# A helical minibinder against DsrE

The starting design is a 73-residue minibinder that lays two helices, joined by a loop, against the sulfur reduction protein DsrE from Bacteroidota. Every structure and outcome here is a model's prediction, and none comes from experiment.

Target sequence: MKATSFLKKIITVILIAVASFQLHAQESNVPVEKSHRIVFQMTTSDTLAHKALMKQLKNIKSVSPSTNIEIVCHGPGLTMMMKTKTTVLKDIQISKELGVVFNTCEFSLKERNVDKSEIIAESNFVKAGIIYIVEKVEAGYVYIKSGF

Starting design: DEILRAMIRILEILIRILVRFVRSAASSGRPLSPGMYESAYSTLQLLREELDEVEAELRAAERREAGRGGAAA

The two are predicted to dock like this:
């Protein structure tokens, strides 16, 4: 990478940030969006479903940035969180930095003979995914099964 | 080397500032508009990609230095 190319990228980022601040100031009359609490369950190894979920997270945050989102990967869905199988690592990394919580079911790992070391660092672990989801719903989260 | 390390530091600072801005706004009484959030997400993606590229370049430079030192031994 050349230093001039790096400088151009940084200048582009700064220009985008300045433009964004100007738009935010002009949008001061926009009503505050309602905050929600959502727990998604990912149950399939289908990589199109994984990509669709990540797009849905972006869309939700684009209309409701204060919404709290947790993901529970359960059964075959644990492949979304596996180092060697995930097709959505960059989206997971960014989403986690912006507050999305990712969880992997330990019983699913055991049943599928997958070691925790095979799971990306961005994931927490929960003993039983179903109970974790039930506890979140009892705490006021809305449950959504992720699929198509 | 020193330039690559400086670029990494700048990128890390920018990422940290942007993340704190987005998360602070989300927890405040005036969260970011959807357009603002989309811009922040795209900017984080660009910064993260650039950081990965610069870190890879630094590792390559360090391997070249180690190879020259090892060849001299």

Target residues are always marked as such, and all others belong to the binder. Along the target's N-terminal helix, M7 and L11 rest on target F6, while E50 and E53 form salt bridges with target K9. On a second surface, Y37 lies against target K61, P65 and L98, and Y41 and L44 cover target I94 and L98. Nearby, R23 hydrogen-bonds to the backbone of target E97, and R48 pairs with its charged side chain.

Each round makes substitutions in the working design, the best one so far, and is judged against it.

## Around the connecting loop

Round 1. S27Q is predicted to be neutral for binding. Neither serine nor glutamine holds a steady contact from this spot at the end of helix 1, which probably explains the indifference. The starting design remains the working design.

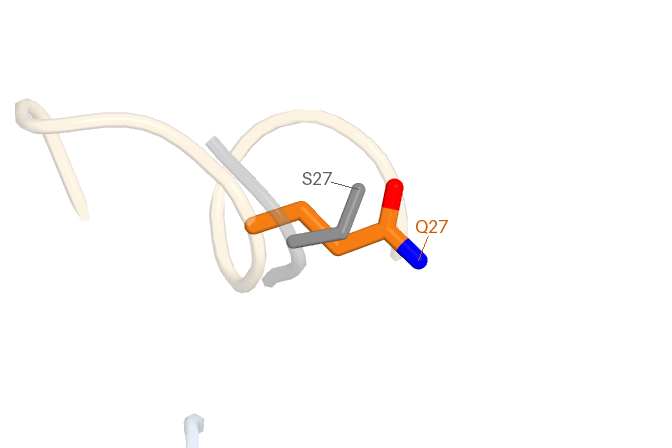
S27Q, with the old side chain gray and the new one orange; target residues, blue in close-ups, are too distant to appear here. Dashes in these pictures mark polar contacts in a single prediction; only those that persist from model to model count as bonds in the text.

Round 2. Honestly, the L32R+P34L+L46Q+V54I mutant looks like a step backward in the prediction. The model cannot place it reliably, and it is dropped. Of the replaced residues, only P34 is well engaged, against target S62 and V63. Losing a rigid proline at the start of helix 2 may matter, but the four effects cannot be separated.

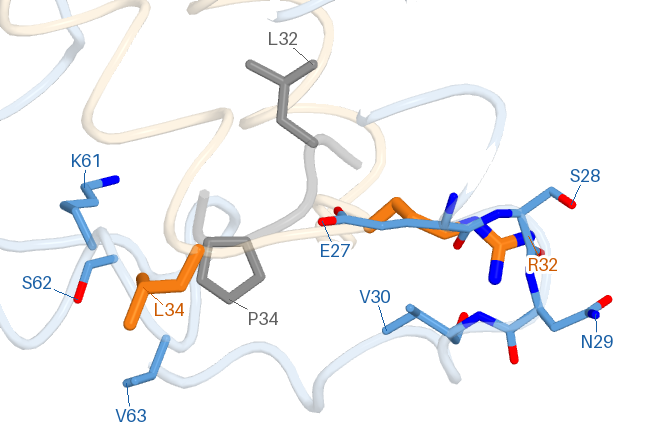
P34L and L32R, overlaid on the earlier pose, with target E27, S28, N29, V30, K61, S62 and V63.

## The target helix from K90 to L98

Round 3. What R48F produces, where the target is concerned, is much tighter predicted binding. Arginine at this helix 2 position makes a salt bridge with target E97, whereas phenylalanine lies across target K90, I94 and E97. Remember that lysine and glutamate have hydrocarbon stems. Together with an isoleucine they can seat a ring, and covering them is plausibly worth more than an exposed ion pair. R48F enters the working design.

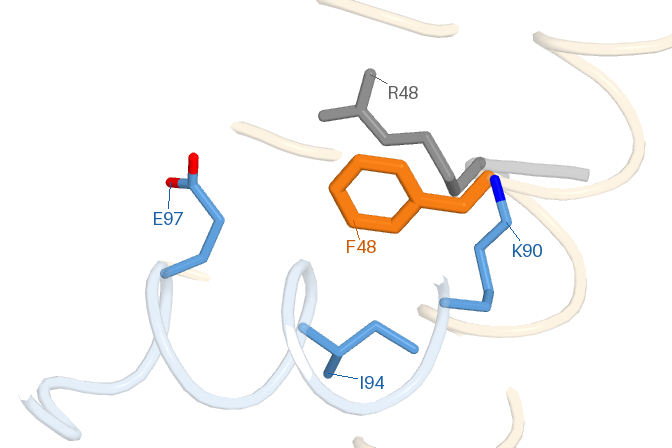
R48F with target K90, I94 and E97.

Round 4. The V19L+A26S variant is expected to show far weaker binding than the working design. In helix 1, V19 fits against target E97 and L98, and A26 against target P65. Leucine may crowd the first site, or a hydroxyl may suit the second poorly, but there is no trustworthy pose in which to check. Neither is kept.

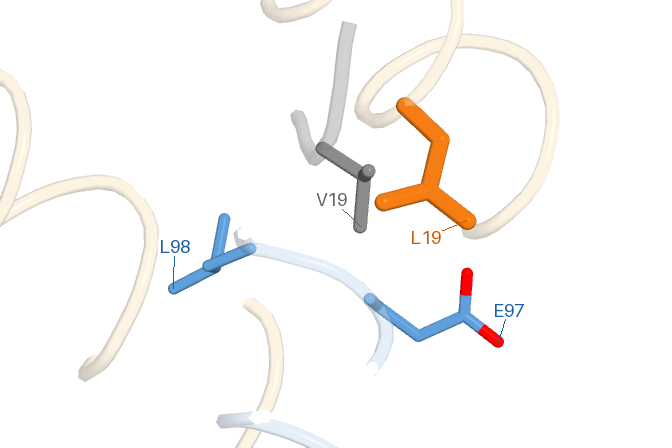
V19L with target E97 and L98.

## Target F6, K9 and the patch around K61

Round 5. Predicted affinity class for L11I+Y37R+L47F+E50S: severely compromised. The set alters the packing of L11 on target F6 and L47 on target V13, removes the E50 salt bridge to target K9, and puts a positive charge where Y37 meets target K61. Any of these could hurt. The variant settles into no dependable pose and is discarded.

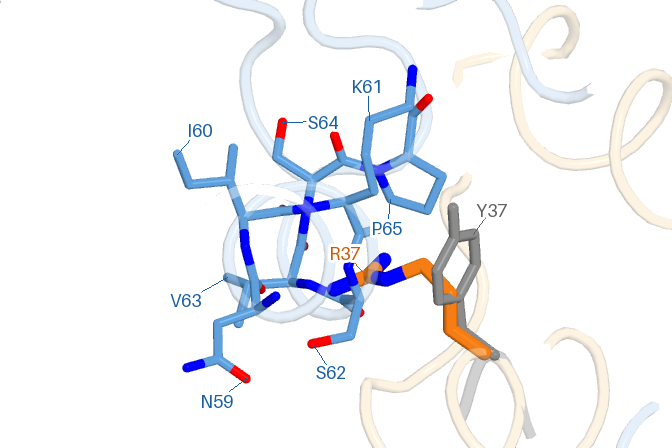
Y37R, overlaid on the earlier pose, with target N59 through P65.

Round 6. I3E+M7Q is modelled as favorable for binding. Near the start of helix 1, I3 has no lasting partner, but E3 touches target A3 and hydrogen-bonds to its backbone. Q7 leans on target F6 as methionine does. The new hydrogen bond is an attractive explanation, although neither substitution is tested alone. Both are carried forward.

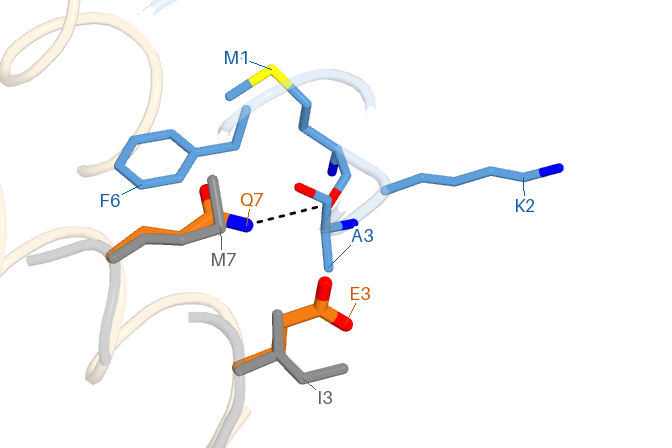
I3E and M7Q with target M1, K2, A3 and F6.

Round 7. Frankly, the Y37F mutant looks like a large step backward in the model. Tyrosine, early in helix 2, sits against target K61 and S62. Phenylalanine keeps these and also reaches target K58 and L98, while P34 loses target S62 and L44 loses target L98. Perhaps the hydroxyl helps position the ring on this polar patch, though no hydrogen bond is seen for it. Y37 stays.

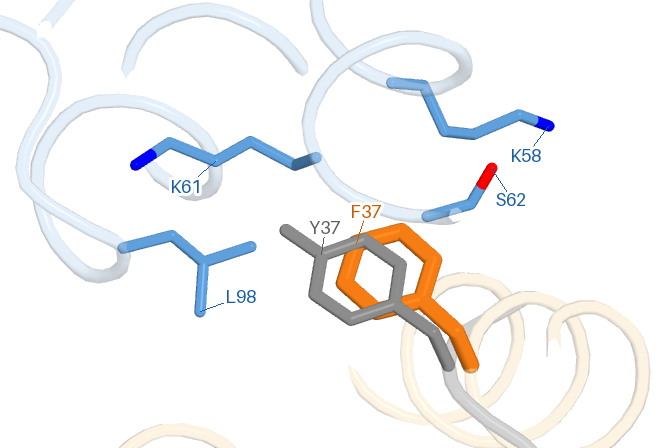
Y37F with target K58, K61, S62 and L98.

Round 8. What Y37F+E53K produces is much weaker computed binding. The ring makes the same contacts as in round 7, with the same losses at P34 and L44, and the charge reversal at position 53 removes a salt bridge to target K9. Y37F alone is enough for a large loss, so we learn little about E53K. The pair is set aside.

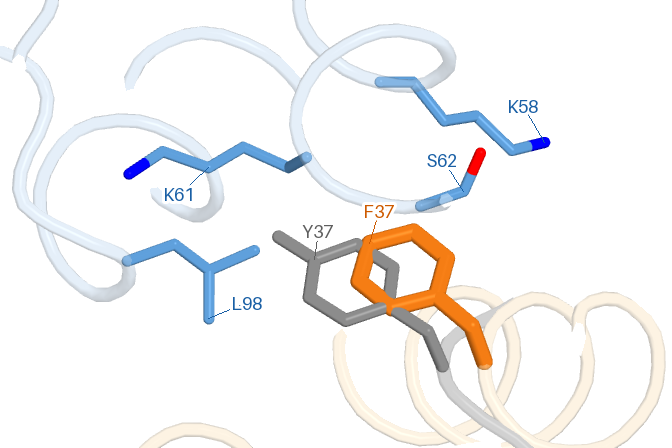
Y37F in the double variant, with target K58, K61, S62 and L98.

## The binding face of helix 1 and its neighbors

Round 9. The R23Q+L32Y variant is predicted to bind far more weakly than the working design. R23 hydrogen-bonds to the backbone of target E97 and lies along target L98, while the shorter glutamine only grazes that region. In the loop, Y32 gains a contact with target P65. The lost arginine contacts are the likelier cause, and neither substitution is adopted.

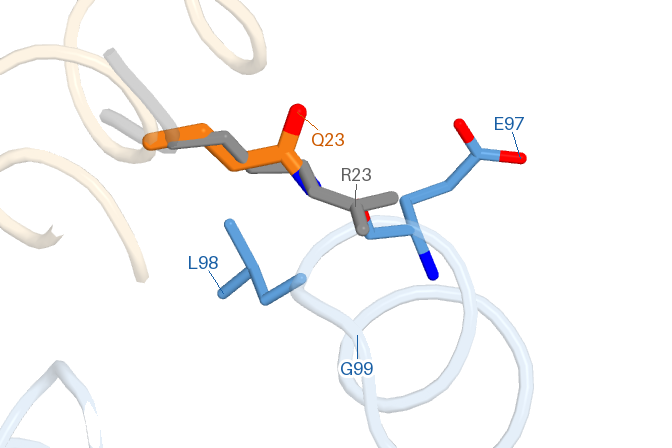
R23Q with target E97, L98 and G99.

Round 10. Computed affinity class for L11F+V54I: badly compromised. F11 keeps target F6 and adds target I10, and position 54 stays marginal. However, E3 loses its hold on target A3, and R23 comes off target L98. The larger ring may displace helix 1, gaining a local contact at the expense of distant ones. The working design is unchanged.

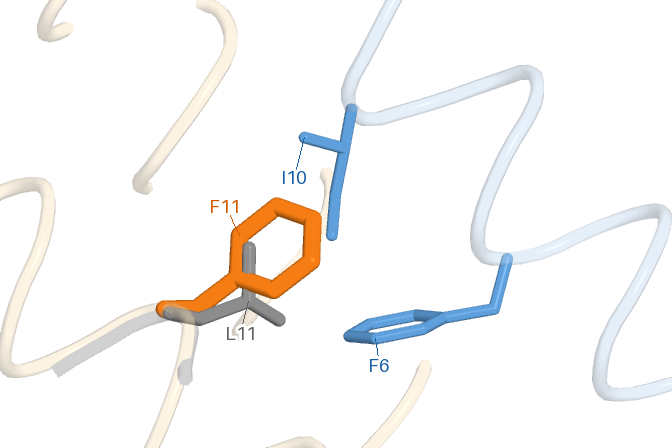
L11F with target F6 and I10.

Round 11. I13T+R30E+Q45S+R68I is predicted to be strongly unfavorable for binding. Shortening Q45 in helix 2 loosens its contact with target I94, and F48 loses target K90. Positions 13 and 68 have no steady partner before or after, and position 30 gives up only a faint touch on target S28. These contacts do not explain so large a loss. The set is rejected.

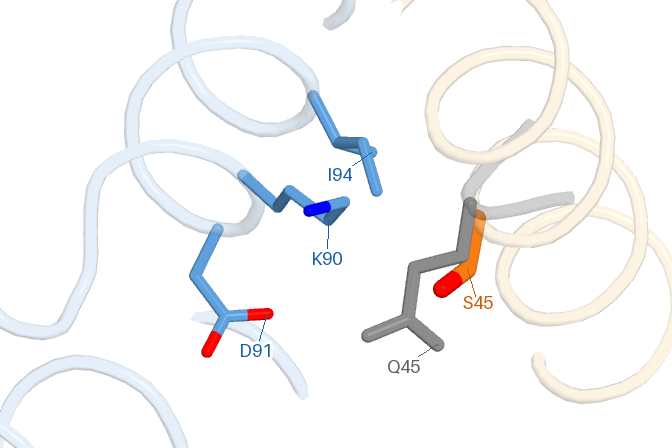
Q45S with target K90, D91 and I94.

Round 12. Honestly, the modelled V19A+R30K mutant looks like a wash. Alanine keeps target E97 but no longer reaches target L98, and K30 finds no partner. R23 loses its backbone hydrogen bond, while I15 gains contact with target E97. Gains and losses may simply cancel, and the working design stays as it is.

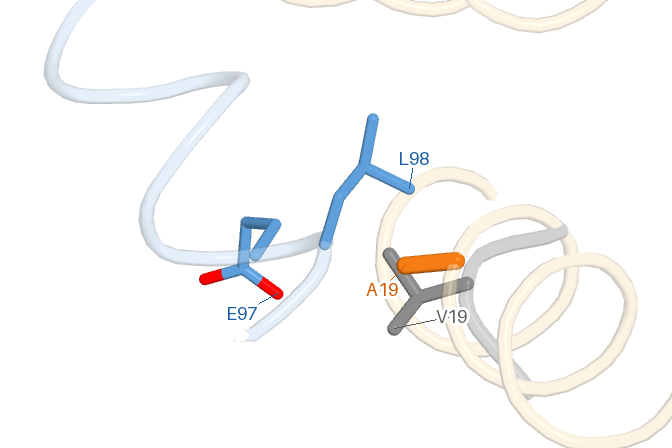
V19A with target E97 and L98.

Round 13. What V19A+V22A+S27R+S39A produces is far weaker predicted binding. A22 hardly reaches target L98, where valine sits snugly. A39 remains against target F21 and touches target S20, but cannot make serine's hydrogen bond to the latter. Since V19A is tolerated in round 12 and R27 has no steady contact, suspicion falls on V22A and S39A. Nothing is carried forward.

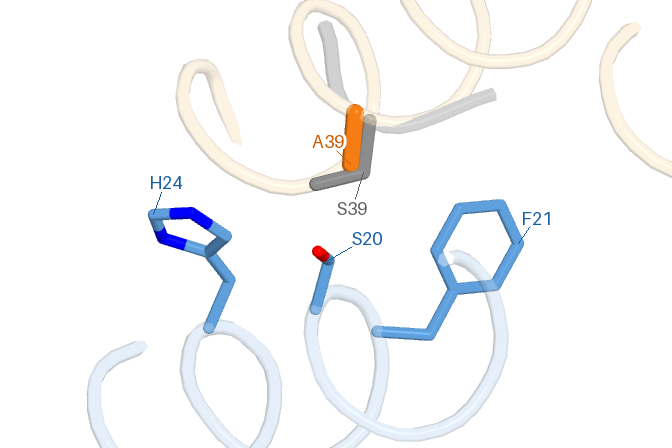
S39A with target S20, F21 and H24.

Round 14. The R23F+A40G variant is expected to bind much more weakly than the working design. Its placement is uncertain, so we reason from the old contacts. Phenylalanine cannot donate arginine's hydrogen bond to target E97. Glycine removes the methyl group resting on target F21 and tends to destabilize helices. Both are dropped.

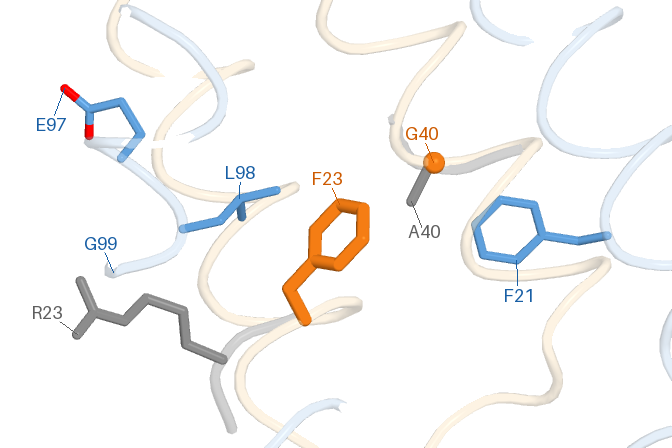
R23F and A40G, overlaid on the earlier pose, with target F21, E97, L98 and G99.

## Salt bridges and hydrogen bonds along both helices

Round 15. Modelled affinity class for E53K: essentially unaltered. The salt bridge from helix 2 to target K9 disappears at no evident cost, perhaps because E50 also pairs with that lysine. This supports Y37F as the source of the loss in round 8. The working design keeps E53.

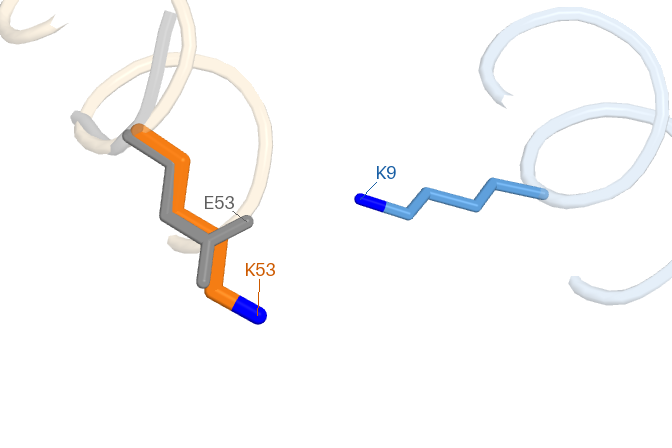
E53K with target K9.

Round 16. R23E is computed to be highly unfavorable for binding. Glutamate loses both the backbone hydrogen bond and the packing on target L98, and brings a negative charge near target E97. Round 12 shows that the hydrogen bond can be spared, so arginine's reach and positive charge may matter more. That reading also fits the glutamine and phenylalanine variants. R23 stays.

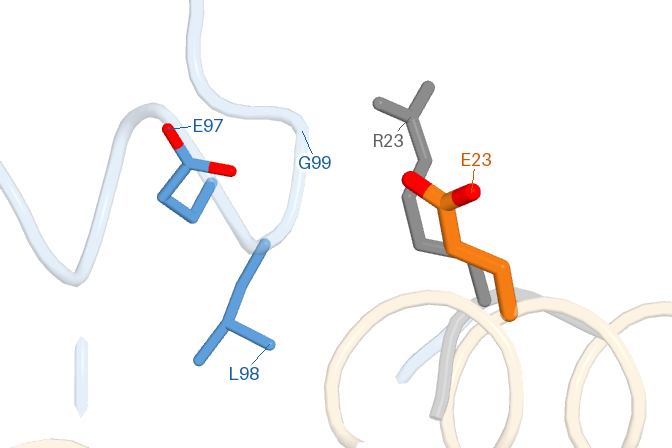
R23E with target E97, L98 and G99.

Round 17. In the prediction, the R30V+G35Q+Y41I+L46D mutant looks like a major step backward. No convincing pose emerges, and the set is discarded. Y41 spans target K58, I94 and L98 and hydrogen-bonds to target D91, a bond isoleucine cannot make. L46D places a charge by the nonpolar target V13, and G35Q may disturb a backbone hydrogen bond to target E27. We cannot single out one cause.

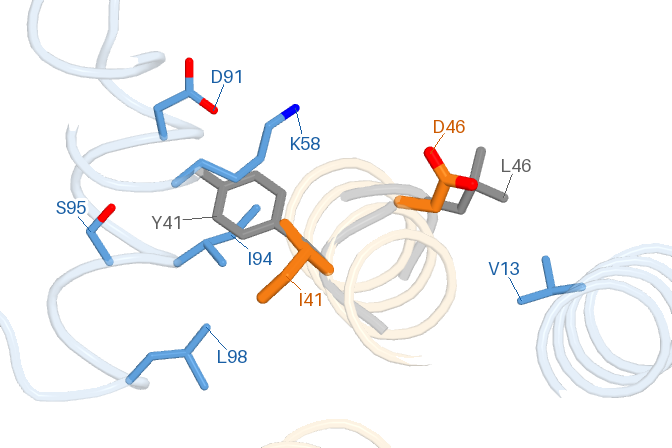
Y41I and L46D, overlaid on the earlier pose, with target V13, K58, D91, I94, S95 and L98.

Round 18. What V19A+Q45S+D52N+E55R produces is tighter predicted binding. Position 45 trades packing on target I94 for a hydrogen bond to target K90. Position 52 gives up its salt bridge with that lysine and hydrogen-bonds to target Q93, which F48 now contacts and R55 just brushes. E49 takes over the pairing with target K90. Around A19 the changes repeat those of round 12, so the gain probably comes from the rearranged polar network on helix 2. Note that Q45S makes no such hydrogen bond in round 11: its role seems to depend on its neighbors. All four substitutions are kept.

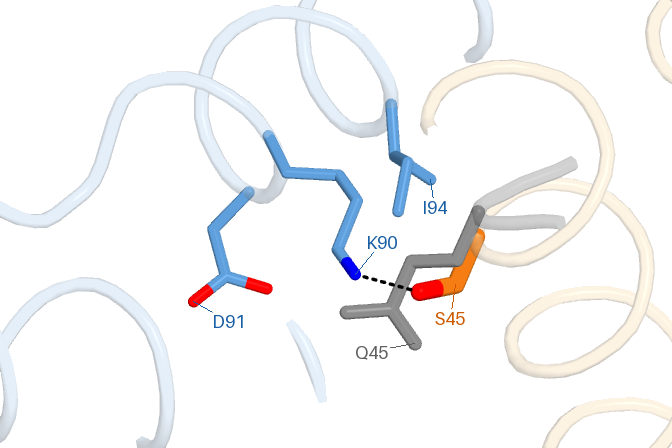
Q45S with target K90, D91 and I94.

## The whole interface

The best design overall is I3E+M7Q+V19A+Q45S+R48F+D52N+E55R. It is predicted to bind far better than the start, and its interface is modelled with confidence.

Final sequence: DEELRAQIRILEILIRILARFVRSAASSGRPLSPGMYESAYSTLSLLFEELNEVRAELRAAERREAGRGGAAA

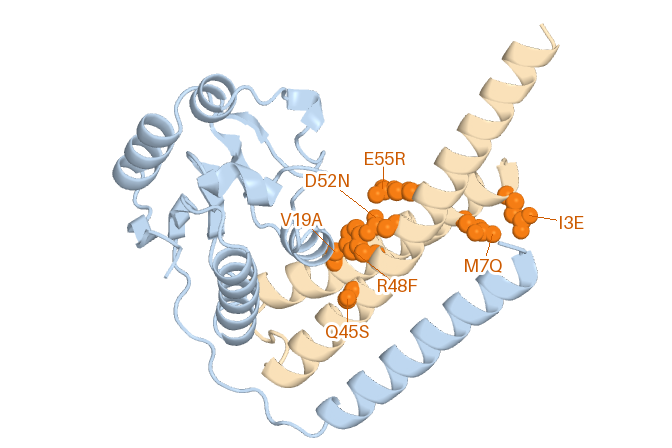
The final complex, with the target pale blue, the binder pale orange and the side chains that differ from the start as orange spheres.

What does this target want? The predictions favor an aromatic ring at position 48, over target I94 and the long side chains around it, which is the one gain traced to a single substitution. Beside it they favor, as a group, hydrogen-bonding residues at 45 and 52 for target K90 and Q93, with E49 supplying the salt bridge. At the target's N-terminus they favor E3 and Q7 as a pair.

They also favor keeping tyrosine at 37 and a long, positive arginine at 23. Less directly, combined substitutions argue for retaining L11 and V22 for nonpolar packing, S39 and Y41 for their hydrogen bonds, and a small side chain at 19. Positions 27 and 53 each tolerate a change. The predictions disfavor removing the hydroxyl at 37, placing an acid at 23 and, more tentatively, adding bulk at 11 or 19.